# Side-chain preferences of a minibinder against a TMEM205-like protein

The target is a TMEM205-like domain-containing protein from the leotiomyceta fungi, and the sequence used may represent a single domain.

Target sequence: MTFIHSLQAYLSPFVHLAPYHLLSYGILLGTTVYQSFVNTKVCYQALPASAFTTLQKRIFPVYFQIQTALLMFTVLTVPPYGPVSFIQKKRDWVPLVFASGMALLNLLIYGPRTQTAMMERVHQATRERTKPERKGTKSEPSNAMQTKNRQFSRTHAMSIHLNLLCMIATVWYGTRLASRINLEV

Its binding site is helical, combining nonpolar surface with basic side chains. The binder has 70 residues and meets this site with two helices and a C-terminal loop.

Starting binder sequence: MSKSELFERLQDDFIALYRAARRRLDELDAAAAASGDPPADSGNPAIALRRFLLREYVDMYESQWGFDDD

Here is the predicted structure of the unmutated complex.
Amino acid sequence: MTFIHSLQAYLSPFVHLAPYHLLSYGILLGTTVYQSFVNTKVCYQALPASAFTTLQKRIFPVYFQIQTALLMFTVLTVPPYGPVSFIQKKRDWVPLVFASGMALLNLLIYGPRTQTAMMERVHQATRERTKPERKGTKSEPSNAMQTKNRQFSRTHAMSIHLNLLCMIATVWYGTRLASRINLEV
Amino acid sequence: MSKSELFERLQDDFIALYRAARRRLDELDAAAAASGDPPADSGNPAIALRRFLLREYVDMYESQWGFDDD
Repeated sequence: MTFIHSLQAYLSPFVHLAPYHLLSYGILLGTTVYQSFVNTKVCYQALPASAFTTLQKRIFPVYFQIQTALLMFTVLTVPPYGPVSFIQKKRDWVPLVFASGMALLNLLIYGPRTQTAMMERVHQATRERTKPERKGTKSEPSNAMQTKNRQFSRTHAMSIHLNLLCMIATVWYGTRLASRINLEV
Repeated sequence: MSKSELFERLQDDFIALYRAARRRLDELDAAAAASGDPPADSGNPAIALRRFLLREYVDMYESQWGFDDD
């Protein structure tokens, strides 16, 4: 037992789950906030619409994959025993389960639906720009364009709020982590 | 209410939430412009914080997945 304690002392920062959990959480929060409030806004302001659409088609699937992977790593590293720890402190990790559900819905369902609806909206707009009778009047979209706009608006709104709810739950979990830090005053 | 109706209502409620936030932000921006640069923000931190949070929500909504919803 003395040898094991000595080895544990030398390796303790690397064998405990808590450092990995905290780092995974920090990367998750930073990635989510940066992508949501900084990266997409800067790209939206800096790029013409066609270039922005092409870039977002590539970035958002990767973002949802990274978000989901980081949530899984954060869940798997919950101290002291990983996922089994959920049984002991249910209220402290409920936000992680909620955030994971929201991220999975975006990764598997609403992200792909929004991307499809975005591309169909762009294709419909291109078809209508090439029609001669519409060049001189821009008052109202056609029925086909209205349908594509509505489809995009619904899936886009859903995808946005799933990501926002995931981020809110992630922040909420961070307040639970903060309560475990010994801050003597 | 069926499950399908619930999800459609939820999506429409999210769109309505965005539109309400957009309207409120436009009202606060218009009030600031009418008062001159930038008196509505300088004397009241609560108004400045509200404008900032609305701006961040609206910008996130409008910039994710492409150009503005029409």

Binder helix 1 lies along target Arg154, Ala157 and Met158. Helix 2 spans from target Phe37 and Lys41 to His156, Ile160 and His161, while the loop sets binder Trp65 among target Phe60, Met118 and Phe152.

All structures and effects on binding described here come from computational prediction, and none from laboratory measurement. Each variant is built on the running best, initially the starting design, and its edits are carried forward only if it improves on that design. Edits always refer to binder residues.

## The C-terminal loop and helix 1

Once Phe67 to Tyr and Asp69 to Pro are introduced, the binder is predicted to bind about as before. Either ring at position 67 only grazes target Tyr44 and Phe152, and proline gives up a marginal contact with that phenylalanine. Neither position appears to contribute much in this pose.

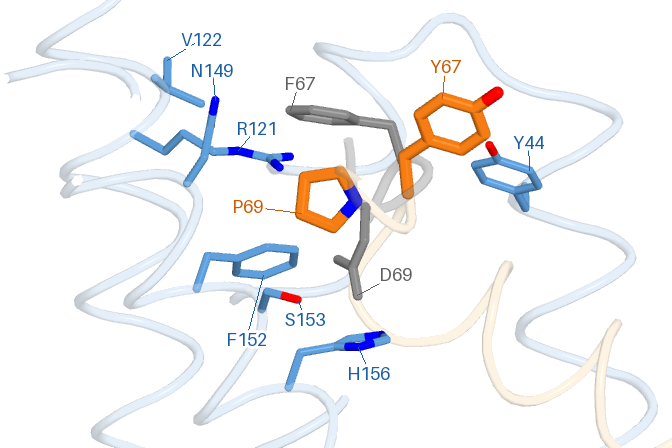
Phe67 to Tyr and Asp69 to Pro near target Tyr44 and Phe152, with old side chains gray, new ones orange and target residues blue. Throughout, dashed lines are the polar contacts of just the one model drawn; some don't hold up in repeat predictions, and the text doesn't count them.

After Asp12 to Gln and Trp65 to Ile, the predicted affinity is lower. Glutamine loses the salt bridge to target Arg154, and isoleucine keeps none of tryptophan's extensive packing around target Phe60, Met118 and Phe152. A short branched chain probably cannot fill the space of an indole, although either edit may contribute.

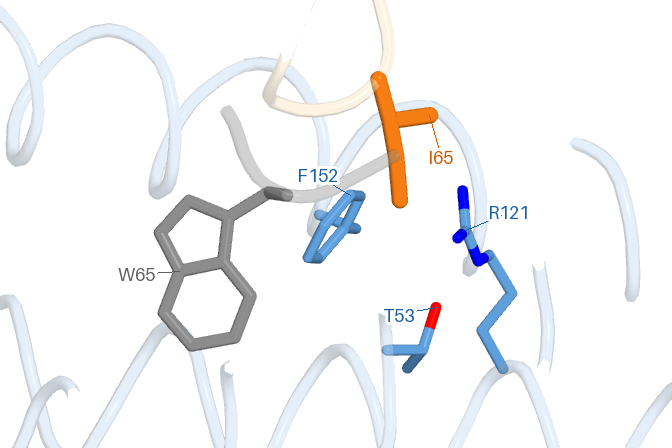
Trp65 to Ile near target Thr53, Arg121 and Phe152, with the old binder superimposed on the new pose.

With Ile15 to Leu, Tyr57 to Ile, Gly66 to Tyr and Asp68 to Arg, the modelled hold on the target loosens sharply, and the binder cannot be placed reliably. Isoleucine cannot reproduce tyrosine's hydrogen bond to target His161, and arginine brings positive charge toward target Arg121. Replacing glycine may also restrict the loop, but these effects cannot be separated.

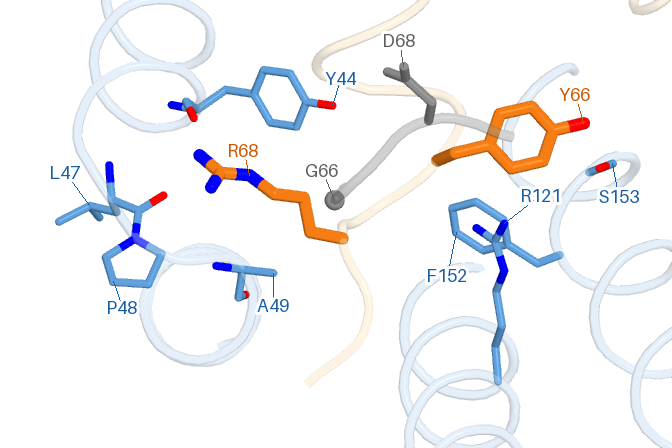
Gly66 to Tyr and Asp68 to Arg, overlaid on the earlier pose near target Tyr44, Arg121 and Phe152.

Changing Glu8 to Leu and Leu17 to Phe seems neutral for predicted binding. Leucine rests against target Arg154, which glutamate only brushed, while position 17 stays at the fringe of target His161. Extra nonpolar bulk at these edges brings no evident benefit.

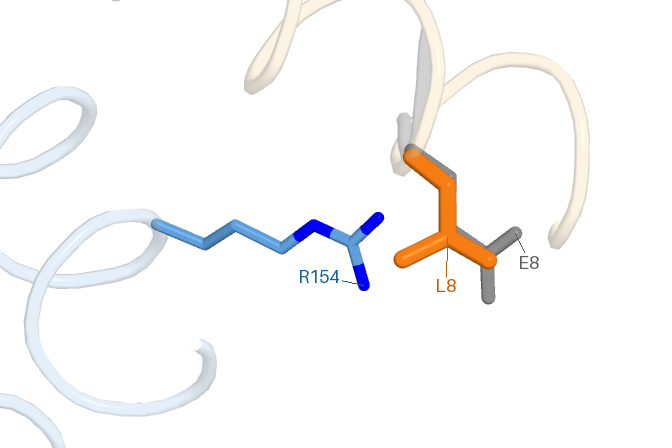
Glu8 to Leu beside target Arg154.

Once Phe7 to Ile and Phe14 to Leu are introduced, the binder is predicted to bind more tightly. Isoleucine just reaches target Tyr110 and Met158, where phenylalanine had no consistent contact. Leucine retains the packing against target Ala157, Met158 and His161, perhaps fitting more easily than a ring, although the contacts hardly explain the gain. Both edits enter the running best.

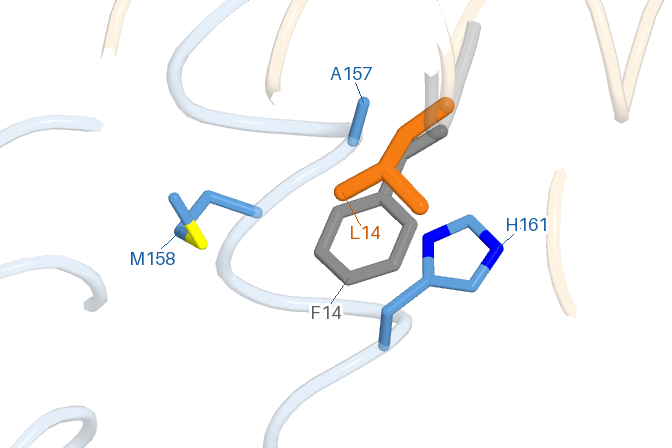
Phe14 to Leu against target Ala157, Met158 and His161.

After Asp12 to Arg, Asp59 to Asn, Glu62 to Arg and Trp65 to Tyr, the computed affinity is about the same. The two aspartates' salt bridges to target Arg154 and Lys41 disappear, suggesting that neither is essential, and position 62 remains peripheral. Unlike isoleucine, tyrosine at 65 preserves most of the packing, including target Phe60, Met118 and Phe152, which points to a preference for an aromatic ring.

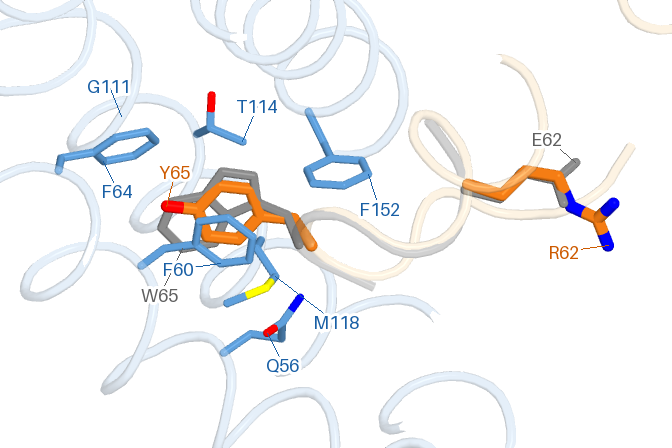
Trp65 to Tyr and Glu62 to Arg, shown with target Phe60, Met118 and Phe152.

With Leu14 to Asp, Leu17 to Asn, Gln64 to Leu and Trp65 to Asn, the predicted hold loosens greatly, leaving no dependable pose. Aspartate would bury a charge against target Ala157 and Met158, and asparagine lacks the broad face that tryptophan presents to target Phe60. Two hydrophobic contacts are probably compromised together.

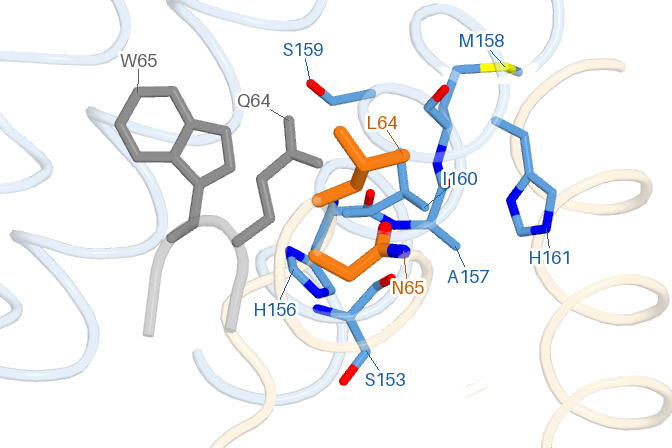
Trp65 to Asn and Gln64 to Leu, overlaid on the earlier pose with target His156, Ser159 and Ile160.

## Helix 2 and the central hydrophobic surface

The combination of Leu14 to Phe, Glu56 to Gln, Tyr61 to Lys and Gln64 to Asp seems to hurt predicted binding. Lysine still reaches target His156 and Ile160 but loses the ring's contacts with target Ala157 and His161, plausibly because a flexible charged chain covers this surface poorly. The salt bridge from binder position 56 to target Lys41 also goes, and the reversion at 14 may add to the cost.

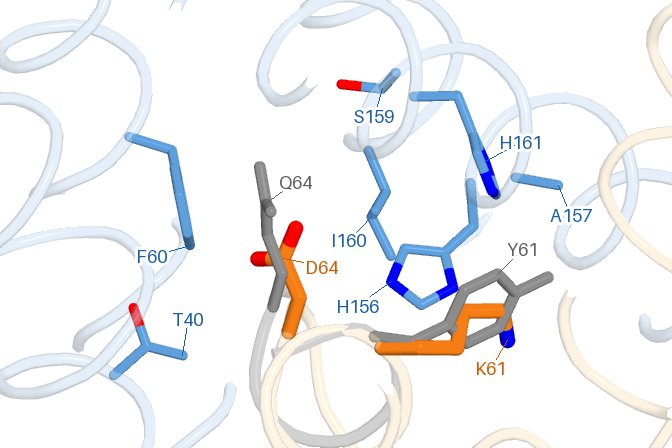
Gln64 to Asp and Tyr61 to Lys near target Phe60, His156, Ile160 and His161.

Once Leu10 to Glu and Ser63 to Ala are introduced, the binder is expected to bind more loosely. Glutamate abandons leucine's nonpolar contact with target Met158. Alanine still sits against target Thr40 and Tyr44 but has no hydroxyl to hydrogen-bond with the threonine. Either loss could account for the decline.

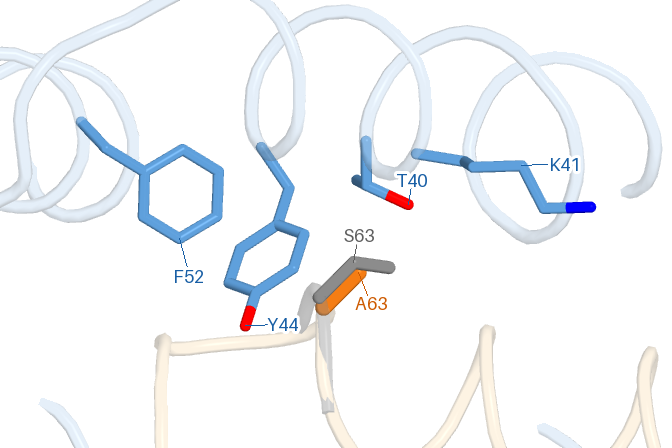
Ser63 to Ala beside target Thr40, Lys41 and Tyr44.

After Leu14 to Arg and Phe67 to Gly, the predicted affinity is far lower, and the binder's placement becomes uncertain. Arginine would force a long charged chain against target Ala157 and Met158. Glycine removes a ring that, in the running best, now lies against target Phe152 and His156, and may also make the loop more mobile.

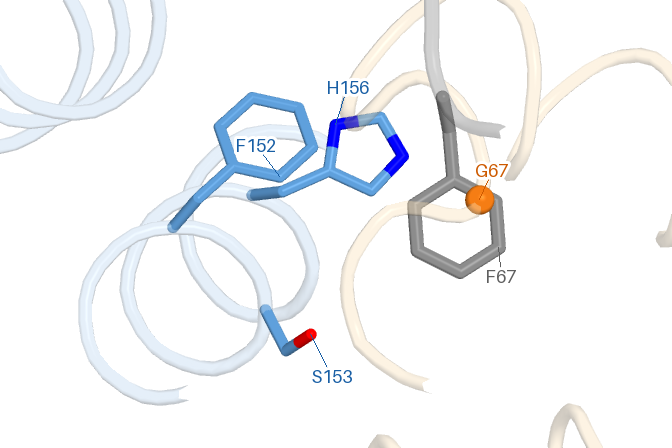
Phe67 to Gly, overlaid on the earlier pose beside target Phe152, Ser153 and His156.

With Leu14 to Phe, Ile15 to Val, Tyr61 to Met and Glu62 to Asp, the modelled hold loosens. The shorter valine only skims target Ser153 and Arg154, and methionine loses both the packing and the backbone hydrogen bond with target His156. Hydrophobicity alone may be insufficient at position 61, although the accompanying edits cloud that inference.

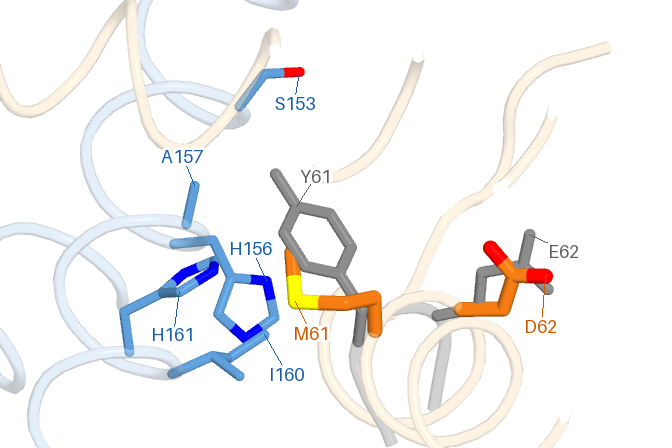
Tyr61 to Met and Glu62 to Asp near target His156, Ala157, Ile160 and His161.

## The basic flanks and neighbouring contacts

Exchanging Glu8 to Asp and Asp59 to Glu seems neutral for computed binding. Position 8 keeps the salt bridge it now forms with target Arg154, and position 59 keeps its own with target Lys41. These flexible basic partners presumably accommodate either length of acid.

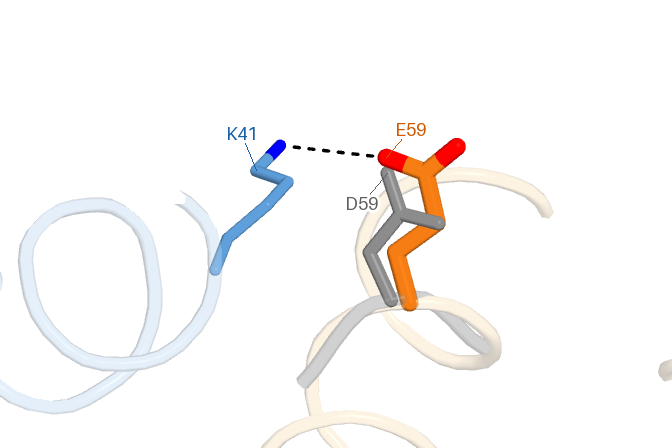
Asp59 to Glu beside target Lys41.

Once Asp12 to Ala, Leu14 to Lys, Ile15 to Phe and Gly66 to Ala are introduced, the binder is predicted to bind much more loosely, with no trustworthy pose. Alanine cannot form a salt bridge with target Arg154, and phenylalanine may crowd target Ser153. A charge at binder position 14 again accompanies a severe loss, suggesting that it needs a nonpolar residue, though it is never edited alone.

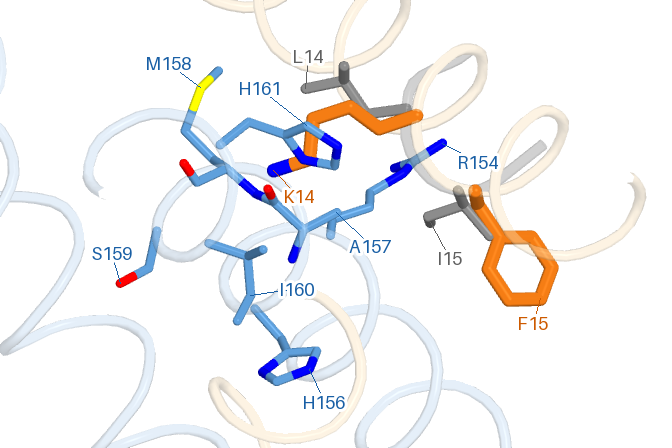
Leu14 to Lys and Ile15 to Phe, overlaid on the earlier pose near target Arg154, Ala157 and Met158.

After Ala34 to Glu, Glu56 to Gln, Tyr61 to Phe and Phe67 to Tyr, the predicted affinity is higher. Phenylalanine at 61 preserves all of tyrosine's contacts, so that hydroxyl appears dispensable, while tyrosine at 67 gains a hydrogen bond to target Ser153. Glutamine stays against target Phe37 without the salt bridge to target Lys41, and position 34 makes no lasting contact. The new hydrogen bond may help, but the same edit at 67 brought no gain in an earlier setting. All four edits pass into the running best.

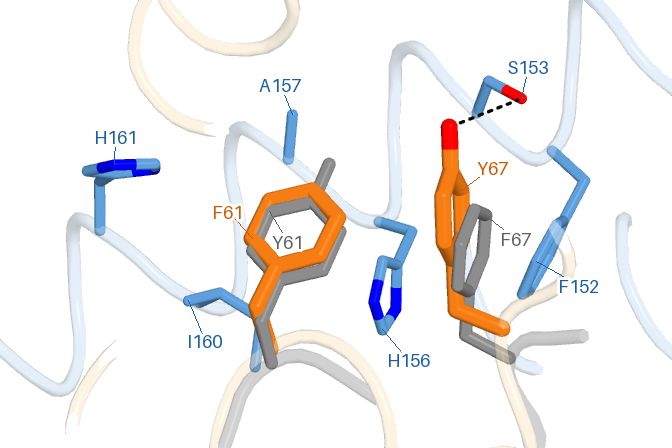
Tyr61 to Phe and Phe67 to Tyr against target Phe152, Ser153, His156 and Ile160.

With Glu8 to Asp, Asp12 to Glu, Asp59 to Pro and Phe61 to Arg, the computed hold loosens drastically, and no clear bound arrangement emerges. The first two edits conserve charge, making the others likelier causes. Proline can distort helix 2, and arginine puts a charge where a ring covered target Ala157 and Ile160.

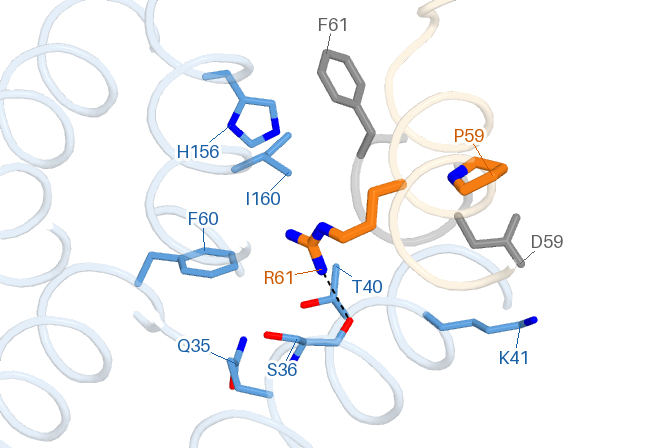
Phe61 to Arg and Asp59 to Pro, shown with target Lys41, His156 and Ile160.

## The surface around target His161

Changing Glu8 to Ile and Leu14 to Tyr seems to hurt predicted binding. Isoleucine forfeits the salt bridge to target Arg154, and binder Tyr67 loses its hydrogen bond to target Ser153. Tyrosine at 14 touches the same residues as leucine. Because losing the acid at 8 was tolerated in the starting design, ring bulk at 14 is a plausible but unproven cause.

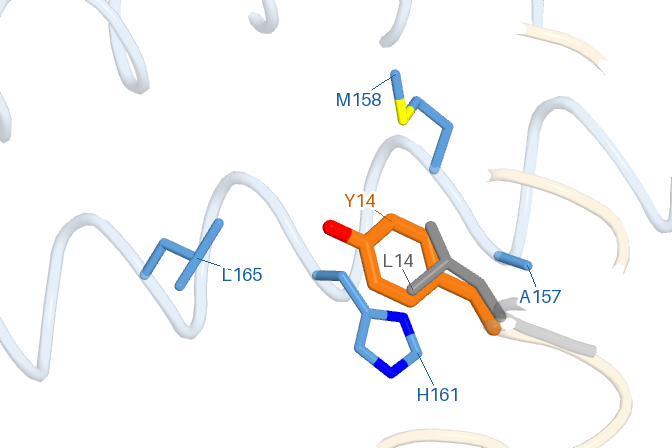
Leu14 to Tyr against target Ala157, Met158, His161 and Leu165.

Once Glu8 to Asp, Met60 to Phe, Phe61 to Met and Asp70 to Asn are introduced, the binder is expected to bind more loosely. The new ring at 60 reaches target Met167 but leaves target Ser36, while methionine at 61 loses target His156 and Ala157. Position 8's salt bridge to target Arg154 and position 70's hydrogen bond to target Asn149 also disappear, so the cost may be distributed.

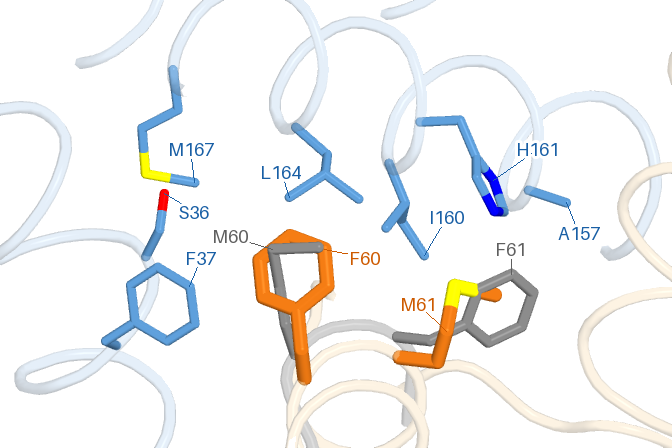
Met60 to Phe and Phe61 to Met among target Phe37, Ile160, His161 and Met167.

After Tyr57 to Gln and Phe61 to Asn, the predicted affinity is far lower, and the complex has no well-defined pose. Both rings had rested against target His161, with tyrosine also hydrogen-bonding to it. Smaller polar amides probably cannot replace their coverage of target Ile160 and Leu164.

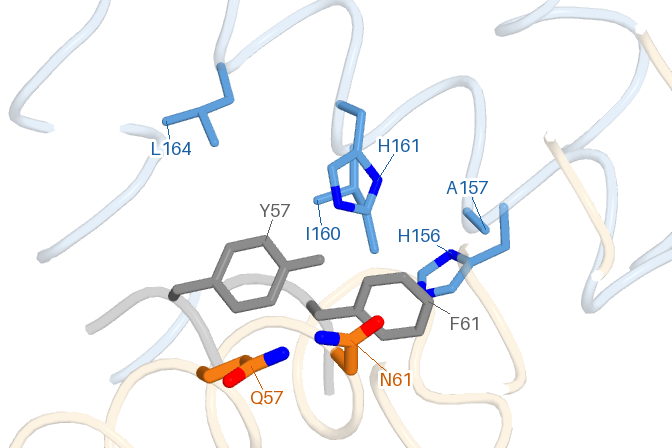
Phe61 to Asn and Tyr57 to Gln near target Ile160, His161 and Leu164.

## The interface as a whole

The overall best design carries Phe7 to Ile, Phe14 to Leu, Ala34 to Glu, Glu56 to Gln, Tyr61 to Phe and Phe67 to Tyr. It is predicted to bind better than the starting design, through a confidently modelled interface.

Final binder sequence: MSKSELIERLQDDLIALYRAARRRLDELDAAAAESGDPPADSGNPAIALRRFLLRQYVDMFESQWGYDDD

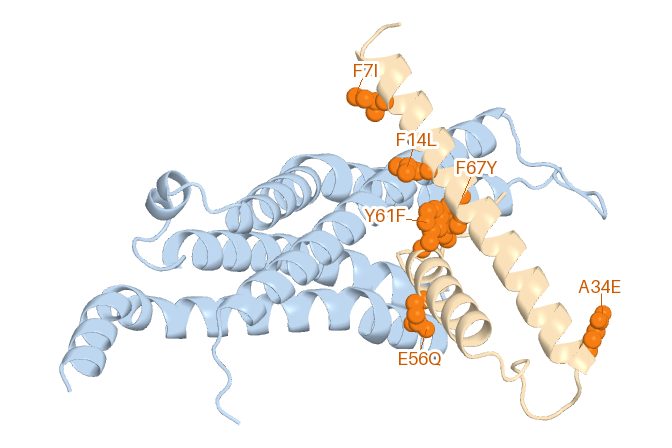
The final complex, with the target pale blue, the binder pale orange and side chains that differ from the start as orange spheres.

The predictions favor a hydrophobic centre, although each preference is inferred from combined edits. Binder Leu10, Leu14 and Ile15 cover the target from Ser153 to His161, while binder Tyr57, Met60 and Phe61 cover target Phe37, Ile160, His161 and Leu164. Position 14 fares best with leucine, and position 61 with an aromatic ring. In the loop, tryptophan or tyrosine at 65 suits the surface around target Phe60, and a ring at 67 suits target Phe152 and His156.

Acids facing target Arg154 and Lys41 are compatible, but several appear replaceable. The predictions argue against charge at binder positions 10, 14 and 61, loss of the rings at 57, 61, 65 and 67, and proline within helix 2.